Mutating a minibinder against an Oscillospiraceae zinc ribbon domain-containing protein

The target was a zinc ribbon domain-containing protein from Oscillospiraceae.

Target sequence: MRILDQAVSGAKQVLDTAGRKTGTAVELSRLKLQLMQLRSQVQSTYERIGTLTYEQQKTGTDNYDLIVICIQEVDELLVEINEINARISEIKDGVVCARCHTVNPAGTAYCKSCGNRLKKSKEKE

Starting minibinder sequence: NSSSSSSAAVSASERARVRRKLNSAMIDEIQAIRKANGGKLSREAVLRIKRAYAKLFESLSDEEMRRILQ

Predicted structure:
């Protein structure tokens, strides 16, 4: 019984460590999926602007207010896309603390939030 | 369901996503009505539809917004 309990505890510790690394990879994958969704929405909104503009020219229907709404939405989507790209860059270029998950500037030796030593022995060797 | 302390507030990003979904539905509805009425829909009717969707968005609870985003 005690041997099984120790083996289970050891496996949990390994899973917790792997979960932390998996958490970073999951965050990047989530951000990239979100980025793809936002880009698809931009495309759909451009197509709607095109449809509204075509209808206006072809039929004389006044779609100006609807087109303005769509333009505002494109602007909002582009801001969100920029924010997602910036966050992806921070994760890729920064050092994520394995303990508290704070993103630290590249080259930081110790996490500014929790003091945990950051890995600096990477592929540069 | 252990909602006693609840749901976190809907983020500004999530609210913006809901607004965009409602605007898309609004534009689709306006265009569908025009198509059904031989291209006719008064400017006043369009404004009433726009106001109805704006009021709907302002009336949504955080839970309703999350359901829309599912």
């Amino acid at each position: 019984m005690r041997i099984l309990d120790q083996a289970v505890s050891g496996a949990k510790q390994v899973l917790d460590t792997a979960g932390r690394k998996t958490g970073t990879a999951v965050e990047l994958s989530r951000l990239k999926l979100q980025l793809m969704q936002l880009r698809s929405q931009v495309q759909s909104t451009y197509e709607r602007i095109g449809t509204l503009t075509y209808e206006q020219q072809k039929t004389g229907t006044d779609n100006y207010d609807l087109i303005v709404i769509c333009i505002q939405e494109v602007d909002e989507l582009l801001v969100e896309i920029n924010e997602i790209n910036a966050r992806i860059s921070e994760i890729k270029d920064g050092v994520v603390c394995a303990r508290c998950h704070t993103v630290n500037p590249a080259g930081t030796a110790y996490c500014k939030s929790c003091g945990n030593r950051l890995k600096k022995s990477k592929e540069k060797e | 369901n252990s909602s006693s302390s609840s749901s976190a507030a809907v983020s500004a990003s999530e609210r913006a996503r809901v607004r965009r979904k409602l605007n898309s539905a609004m534009i689709d509805e306006i265009q569908a009505i025009r198509k059904a009425n031989g291209g006719k829909l008064s400017r006043e009717a369009v404004l009433r539809i726009k106001r109805a969707y704006a009021k709907l968005f302002e009336s949504l609870s955080d839970e309703e917004m999350r359901r829309i985003l599912q």

All structures and effects on binding described here were computed predictions, and none was measured.

Variant 1 combined I30L, Q31P and R34L in the binder's first helix. Ile30 had rested against the target's Leu66 and Gln31 against its Leu52, while Arg34 formed a salt bridge with the target's Glu55, hydrogen-bonded to its Asn63 and touched its Thr61. The variant was predicted to bind much worse than the starting design, which remained the working design. It could not be placed reliably on the target. Proline tends to disrupt a helix and leucine cannot replace arginine's polar bonds, so either may have contributed.

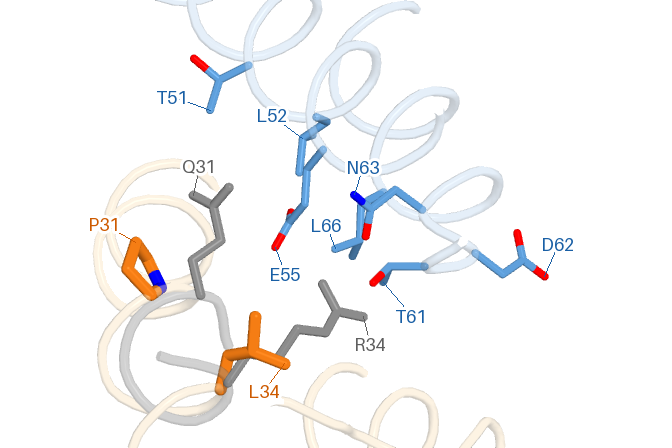
R34L and Q31P laid onto the earlier pose near the target's Leu52, Glu55, Thr61 and Asn63, with old side chains gray, new ones orange and target residues blue. Only one of the repeated predictions is pictured each time, with dashes for its possible hydrogen bonds; some don't hold up in repeat predictions, and the text doesn't count them.

Variant 2 carried only R19K, at a first-helix arginine that formed a salt bridge with the target's Glu76. The predicted consequence for complex formation was a large loss, and the mutation was dropped. No dependable binding geometry emerged. Lysine keeps the positive charge, so the site may need arginine's longer reach or its flat guanidinium group, which can engage both oxygens of a carboxylate.

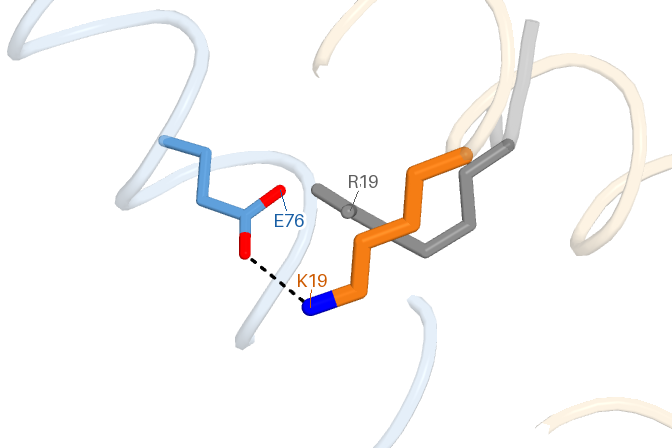
R19K beside the target's Glu76.

Variant 3 joined R20E and Q31V in the first helix with K50E in the second. Arg20 had paired with the target's Glu76 and Glu80 and lain against its Glu73 and Leu77. Gln31 met the target's Leu52, and Lys50 paired with its Asp65. The model expected binding to fall sharply, so the working design stood. The variant's position was uncertain, but both charge reversals would put acid opposite acid, making repulsion a plausible cause.

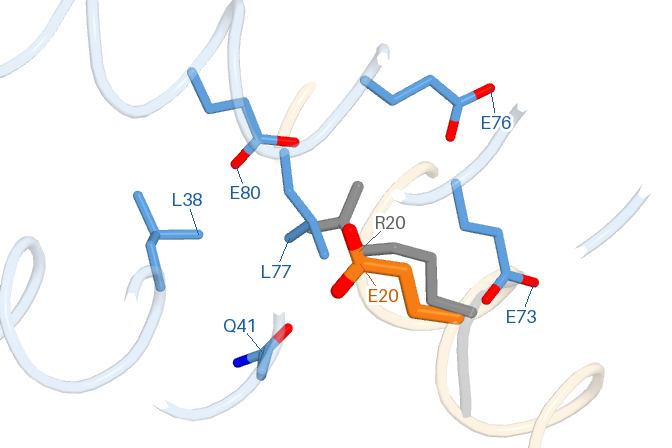
R20E laid onto the earlier pose near the target's Glu73, Glu76, Leu77 and Glu80.

Variant 4 made the single mutation Q31N, where the binder's glutamine leaned on the target's Leu52. In the prediction this greatly weakened binding, and Gln31 was kept. The model found no trustworthy arrangement of the two chains. Asparagine has the same amide on a shorter side chain and favors helices less, so lost reach or a less stable helix might explain the result.

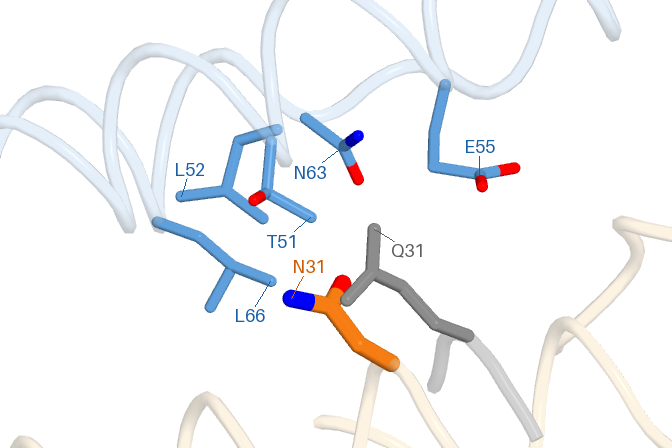
Q31N near the target's Leu52 and Glu55.

Variant 5 introduced S24Y, R34F and K50R. The binder's Ser24 had hydrogen-bonded to the target's Arg48, Arg34 had engaged the target's Glu55, Thr61 and Asn63, and Lys50 had paired with its Asp65. The set was expected to weaken binding and was not adopted. The complex was too uncertain to show new contacts. Phenylalanine cannot make Arg34's salt bridge, though the other mutations could share the blame.

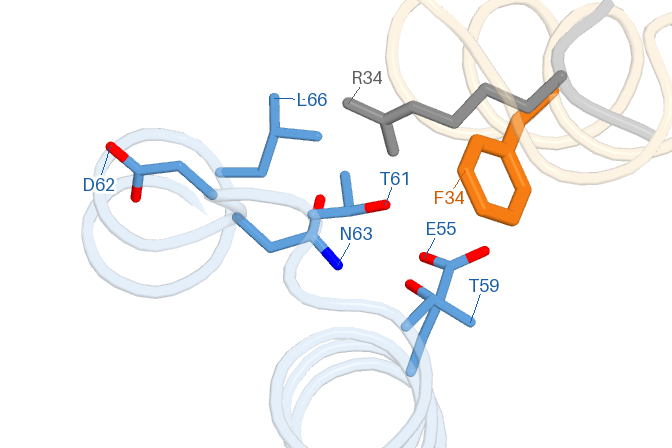
R34F near the target's Glu55, Thr61 and Asn63.

Variant 6 combined A16D, R20Q and I30V along the first helix. Ala16 had grazed the target's Glu80, Arg20 had bridged its Glu76 and Glu80, and Ile30 had lain on its Leu66. This variant was predicted to bind far worse and was set aside. It had no well-defined placement. Removing a positive charge and adding a negative one probably suited the target's glutamates poorly, and valine offered less hydrophobic surface.

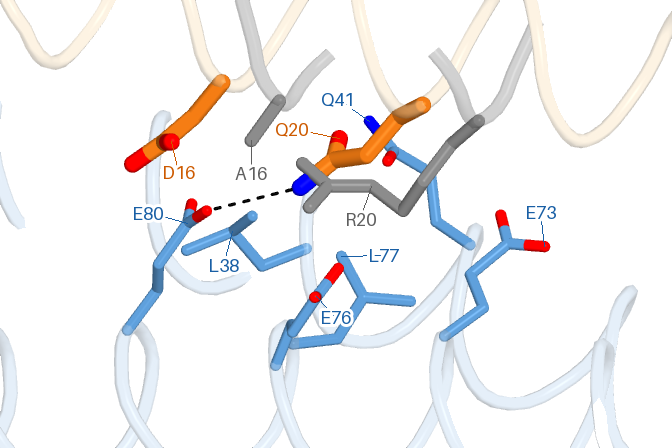
R20Q and A16D near the target's Glu73, Glu76, Leu77 and Glu80.

Variant 7 brought together R19K, R20Q and I27L. Both binder arginines had paired with the target's Glu76, Arg20 also with its Glu80, and Ile27 had sat against its Arg48 and Leu52. The computed effect on complex formation was a large loss, leaving the working design unchanged. Again the docking was unresolved. R19K had been about as damaging alone, so this result said little about the other mutations.

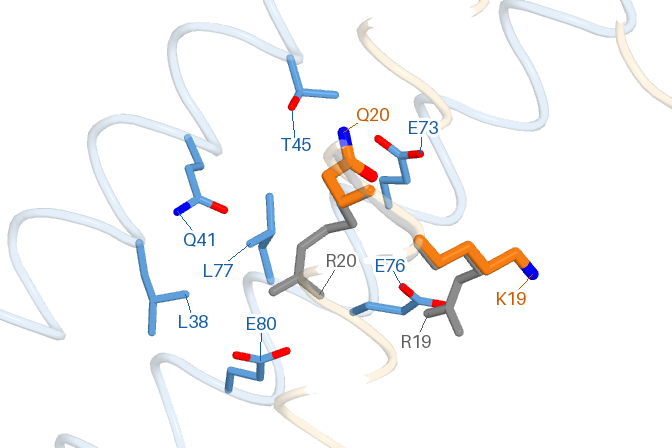
R20Q and R19K laid onto the earlier pose near the target's Glu73, Glu76 and Glu80.

Variant 8 tested R34K alone, replacing the binder arginine that contacted the target's Glu55, Thr61 and Asn63. The model expected binding to fall, and Arg34 stayed. No reliable interface was available to inspect. As at position 19, charge alone seemed insufficient, perhaps because lysine cannot so easily hold a salt bridge and a separate hydrogen bond at once.

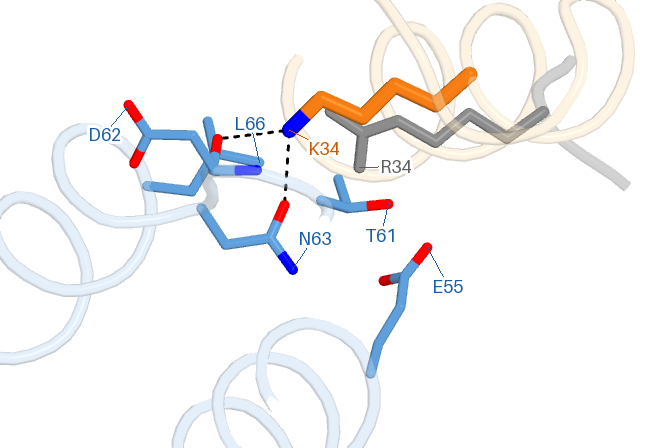
R34K near the target's Glu55, Thr61 and Asn63.

Variant 9 carried R19H, I27N and Q31M. The binder's Arg19 had paired with the target's Glu76, Ile27 had touched its Arg48 and Leu52, and Gln31 had also met its Leu52. Together the mutations greatly weakened predicted binding, and none was retained. The model could not settle on a complex. Histidine is short and mostly neutral, and asparagine put a polar group at a hydrophobic contact, so either could have hurt.

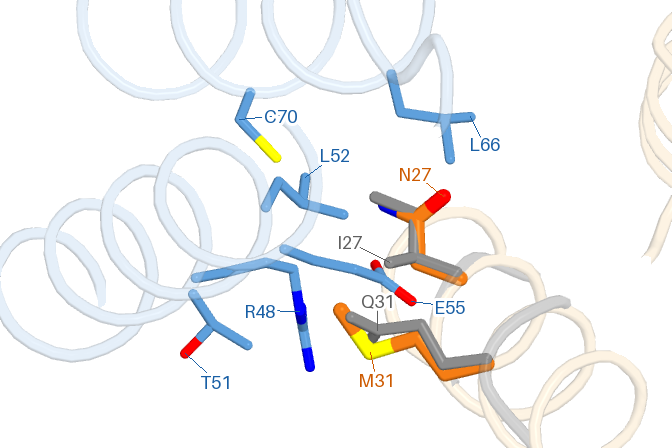
I27N and Q31M laid onto the earlier pose near the target's Arg48, Leu52 and Glu55.

Variant 10 made V46Q in the binder's second helix, where valine had no persistent contact with the target. The mutation was expected to improve binding, and this variant became the working design. Gln46 lightly touched the target's Thr61, Asp62, Asn63 and Leu66, and the binder's Arg43 gained a salt bridge with the target's Asp62. A longer, polar side chain probably suited this polar target loop and may have helped seat the second helix.

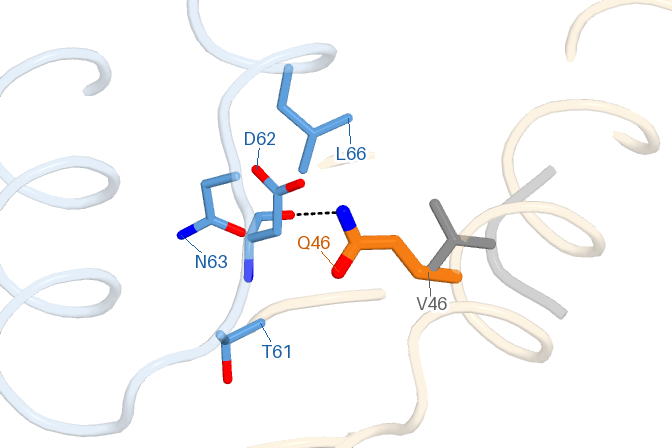
V46Q near the target's Thr61, Asp62, Asn63 and Leu66.

Variant 11 added S2N, S5P and S13I. Ser2 and Ser5 lay in the binder's N-terminal loop without steady target contacts, and Ser13, in the first helix, brushed the target's Glu80. The variant was predicted to bind better and became the working design. Asn2 and Pro5 made no lasting contacts and Ile13 still only brushed Glu80, but the binder's Arg17 now formed a salt bridge with that glutamate. This pairing may explain the gain, although no single mutation could be credited.

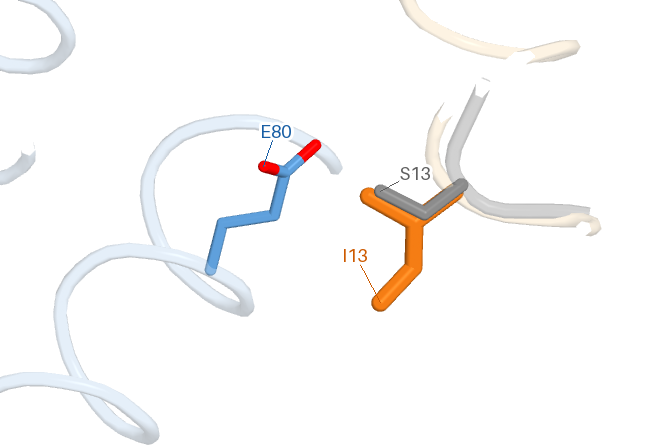
S13I beside the target's Glu80.

Variant 12 introduced S6P in the same binder loop, at a serine with no stable target contact. The predicted consequence for complex formation was essentially no difference, and Ser6 was kept. Pro6 did not engage the target either. Restricting the backbone away from the interface apparently mattered little.

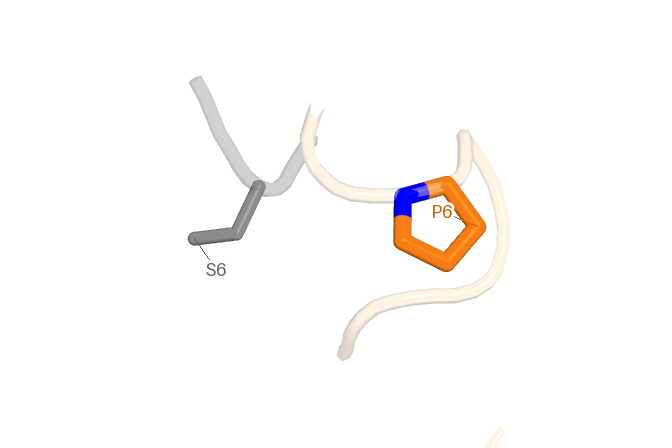
S6P, with the old binder laid onto the new pose and no target residue close enough to be drawn.

Variant 13 combined A16G, I27L and I30V. In the working design, Ala16 grazed the target's Glu76, Ile27 lay against its Arg48 and Leu52, and Ile30 against its Leu66. The model expected binding to fall steeply, and the mutations were discarded. Gly16 lost contact, Leu27 kept Arg48 but traded Leu52 for Leu66, and Val30 only just reached Leu66. The binder's Gln31 also lost a hydrogen bond that it had by then formed with the target's Glu55. New contacts from the binder's Met26, Gln46 and Leu47 evidently did not compensate. Looser packing and glycine's tendency to destabilize helices were both plausible causes.

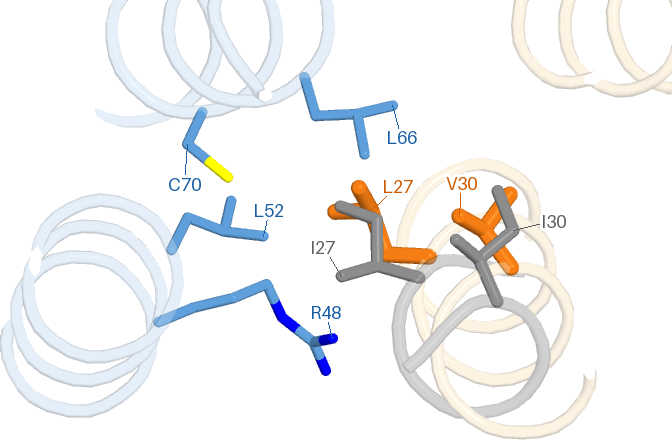
I27L and I30V near the target's Arg48, Leu52 and Leu66.

Variant 14 tested S24Y alone, replacing the binder serine that hydrogen-bonded to the target's Arg48. It weakened modelled binding and was not kept. Tyr24 hydrogen-bonded to the target's Thr45 and lay against its Thr45, Arg48 and Glu73. Around it, the binder's Arg19 and Arg20 gained salt bridges with the target's Glu73, but Arg20 lost Glu76, and the binder's Ile27 gave up Arg48 while gaining Leu66. The bulky ring seemed to gain its contacts by pushing its neighbors into a less favorable arrangement.

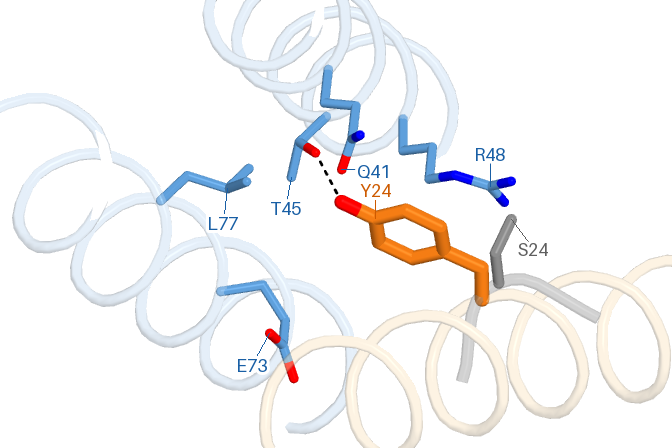
S24Y near the target's Thr45, Arg48 and Glu73.

Variant 15 joined I27F, R43K and K50M. Ile27 had touched the target's Arg48 and Leu52, Arg43 no longer held a steady contact in the working design, and Lys50 paired with the target's Asp65. The set was expected to improve binding, and the variant became the working design. Phe27 spread across the target's Arg48, Leu66, Ile69 and Cys70, Lys43 formed salt bridges with its Asp62 and Asp65, and Met50 lay against its Asp65 and Leu66. The binder's Gln46 also settled onto Leu66. Meanwhile the binder's Ser24 and Gln31 lost their hydrogen bonds, and its Asn23 left the target's Ile69. Fuller burial of the hydrophobic patch, with Lys43 taking over Asp65, probably outweighed these losses.

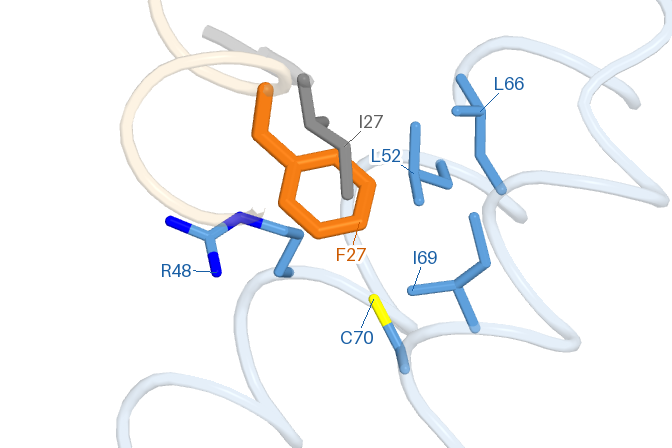
I27F near the target's Arg48, Leu52, Leu66, Ile69 and Cys70.

Variant 16 made F27I, Q31L and K43R. Phe27 had covered the target's Arg48, Leu66, Ile69 and Cys70, Gln31 now only skimmed its Leu52 and Glu55, and Lys43 paired with its Asp62 and Asp65. The variant was predicted to bind worse and was not adopted. Arg43 kept both salt bridges and Leu31 made the same light contacts, but Ile27 retained only Arg48. The binder's Asn23 and Ser24 regained the target's Ile69 and Arg48, respectively. Losing the aromatic ring was the likeliest cause, although that mutation was not tested alone.

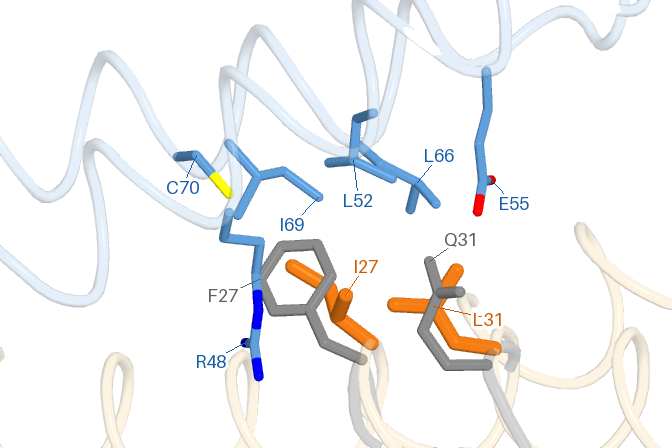
F27I and Q31L near the target's Arg48, Leu52, Leu66, Ile69 and Cys70.

The best design overall was variant 15, carrying S2N, S5P, S13I, I27F, R43K, V46Q and K50M. Its interface was modelled with confidence, and it was predicted to bind far better than the starting design.

Final sequence: NNSSPSSAAVSAIERARVRRKLNSAMFDEIQAIRKANGGKLSKEAQLRIMRAYAKLFESLSDEEMRRILQ

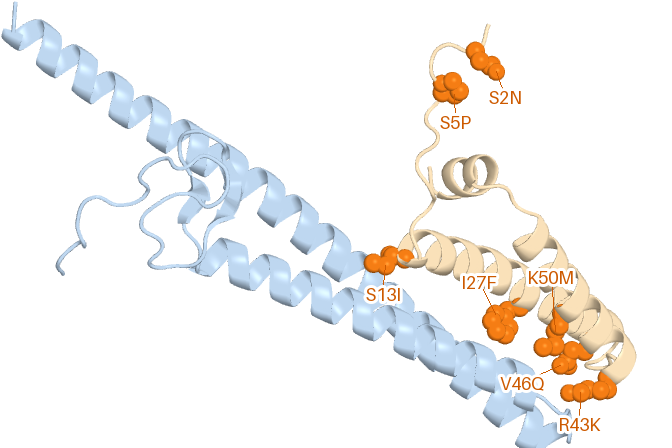
The final complex, with the target pale blue, the binder pale orange and side chains that differ from the start shown as orange spheres.

For this target, the predictions favored a hydrophobic center flanked by positive charges. At one end, the binder's Arg17, Arg19 and Arg20 paired with the target's Glu76 and Glu80, supported by Ile13 against Glu80 and Asn23 bonded to Glu73. At the other, the binder's Arg34 held the target's Glu55 and Asn63, and Lys43 held its Asp62 and Asp65. Arginine was preferred to lysine at positions 19 and 34, whereas either made the salt bridges at 43. In the center, the favored design set a large aromatic side chain at 27 against the target's Arg48, Leu66, Ile69 and Cys70, with Ile30, Gln46 and Met50 gathered around Leu66.

The predictions argued against tyrosine at binder position 24 and against shortening Gln31 to asparagine. Less directly, since these came only in combinations, they also disfavored acidic residues facing the target's carboxylates, smaller side chains at 27 and 30, and proline or glycine within the first helix.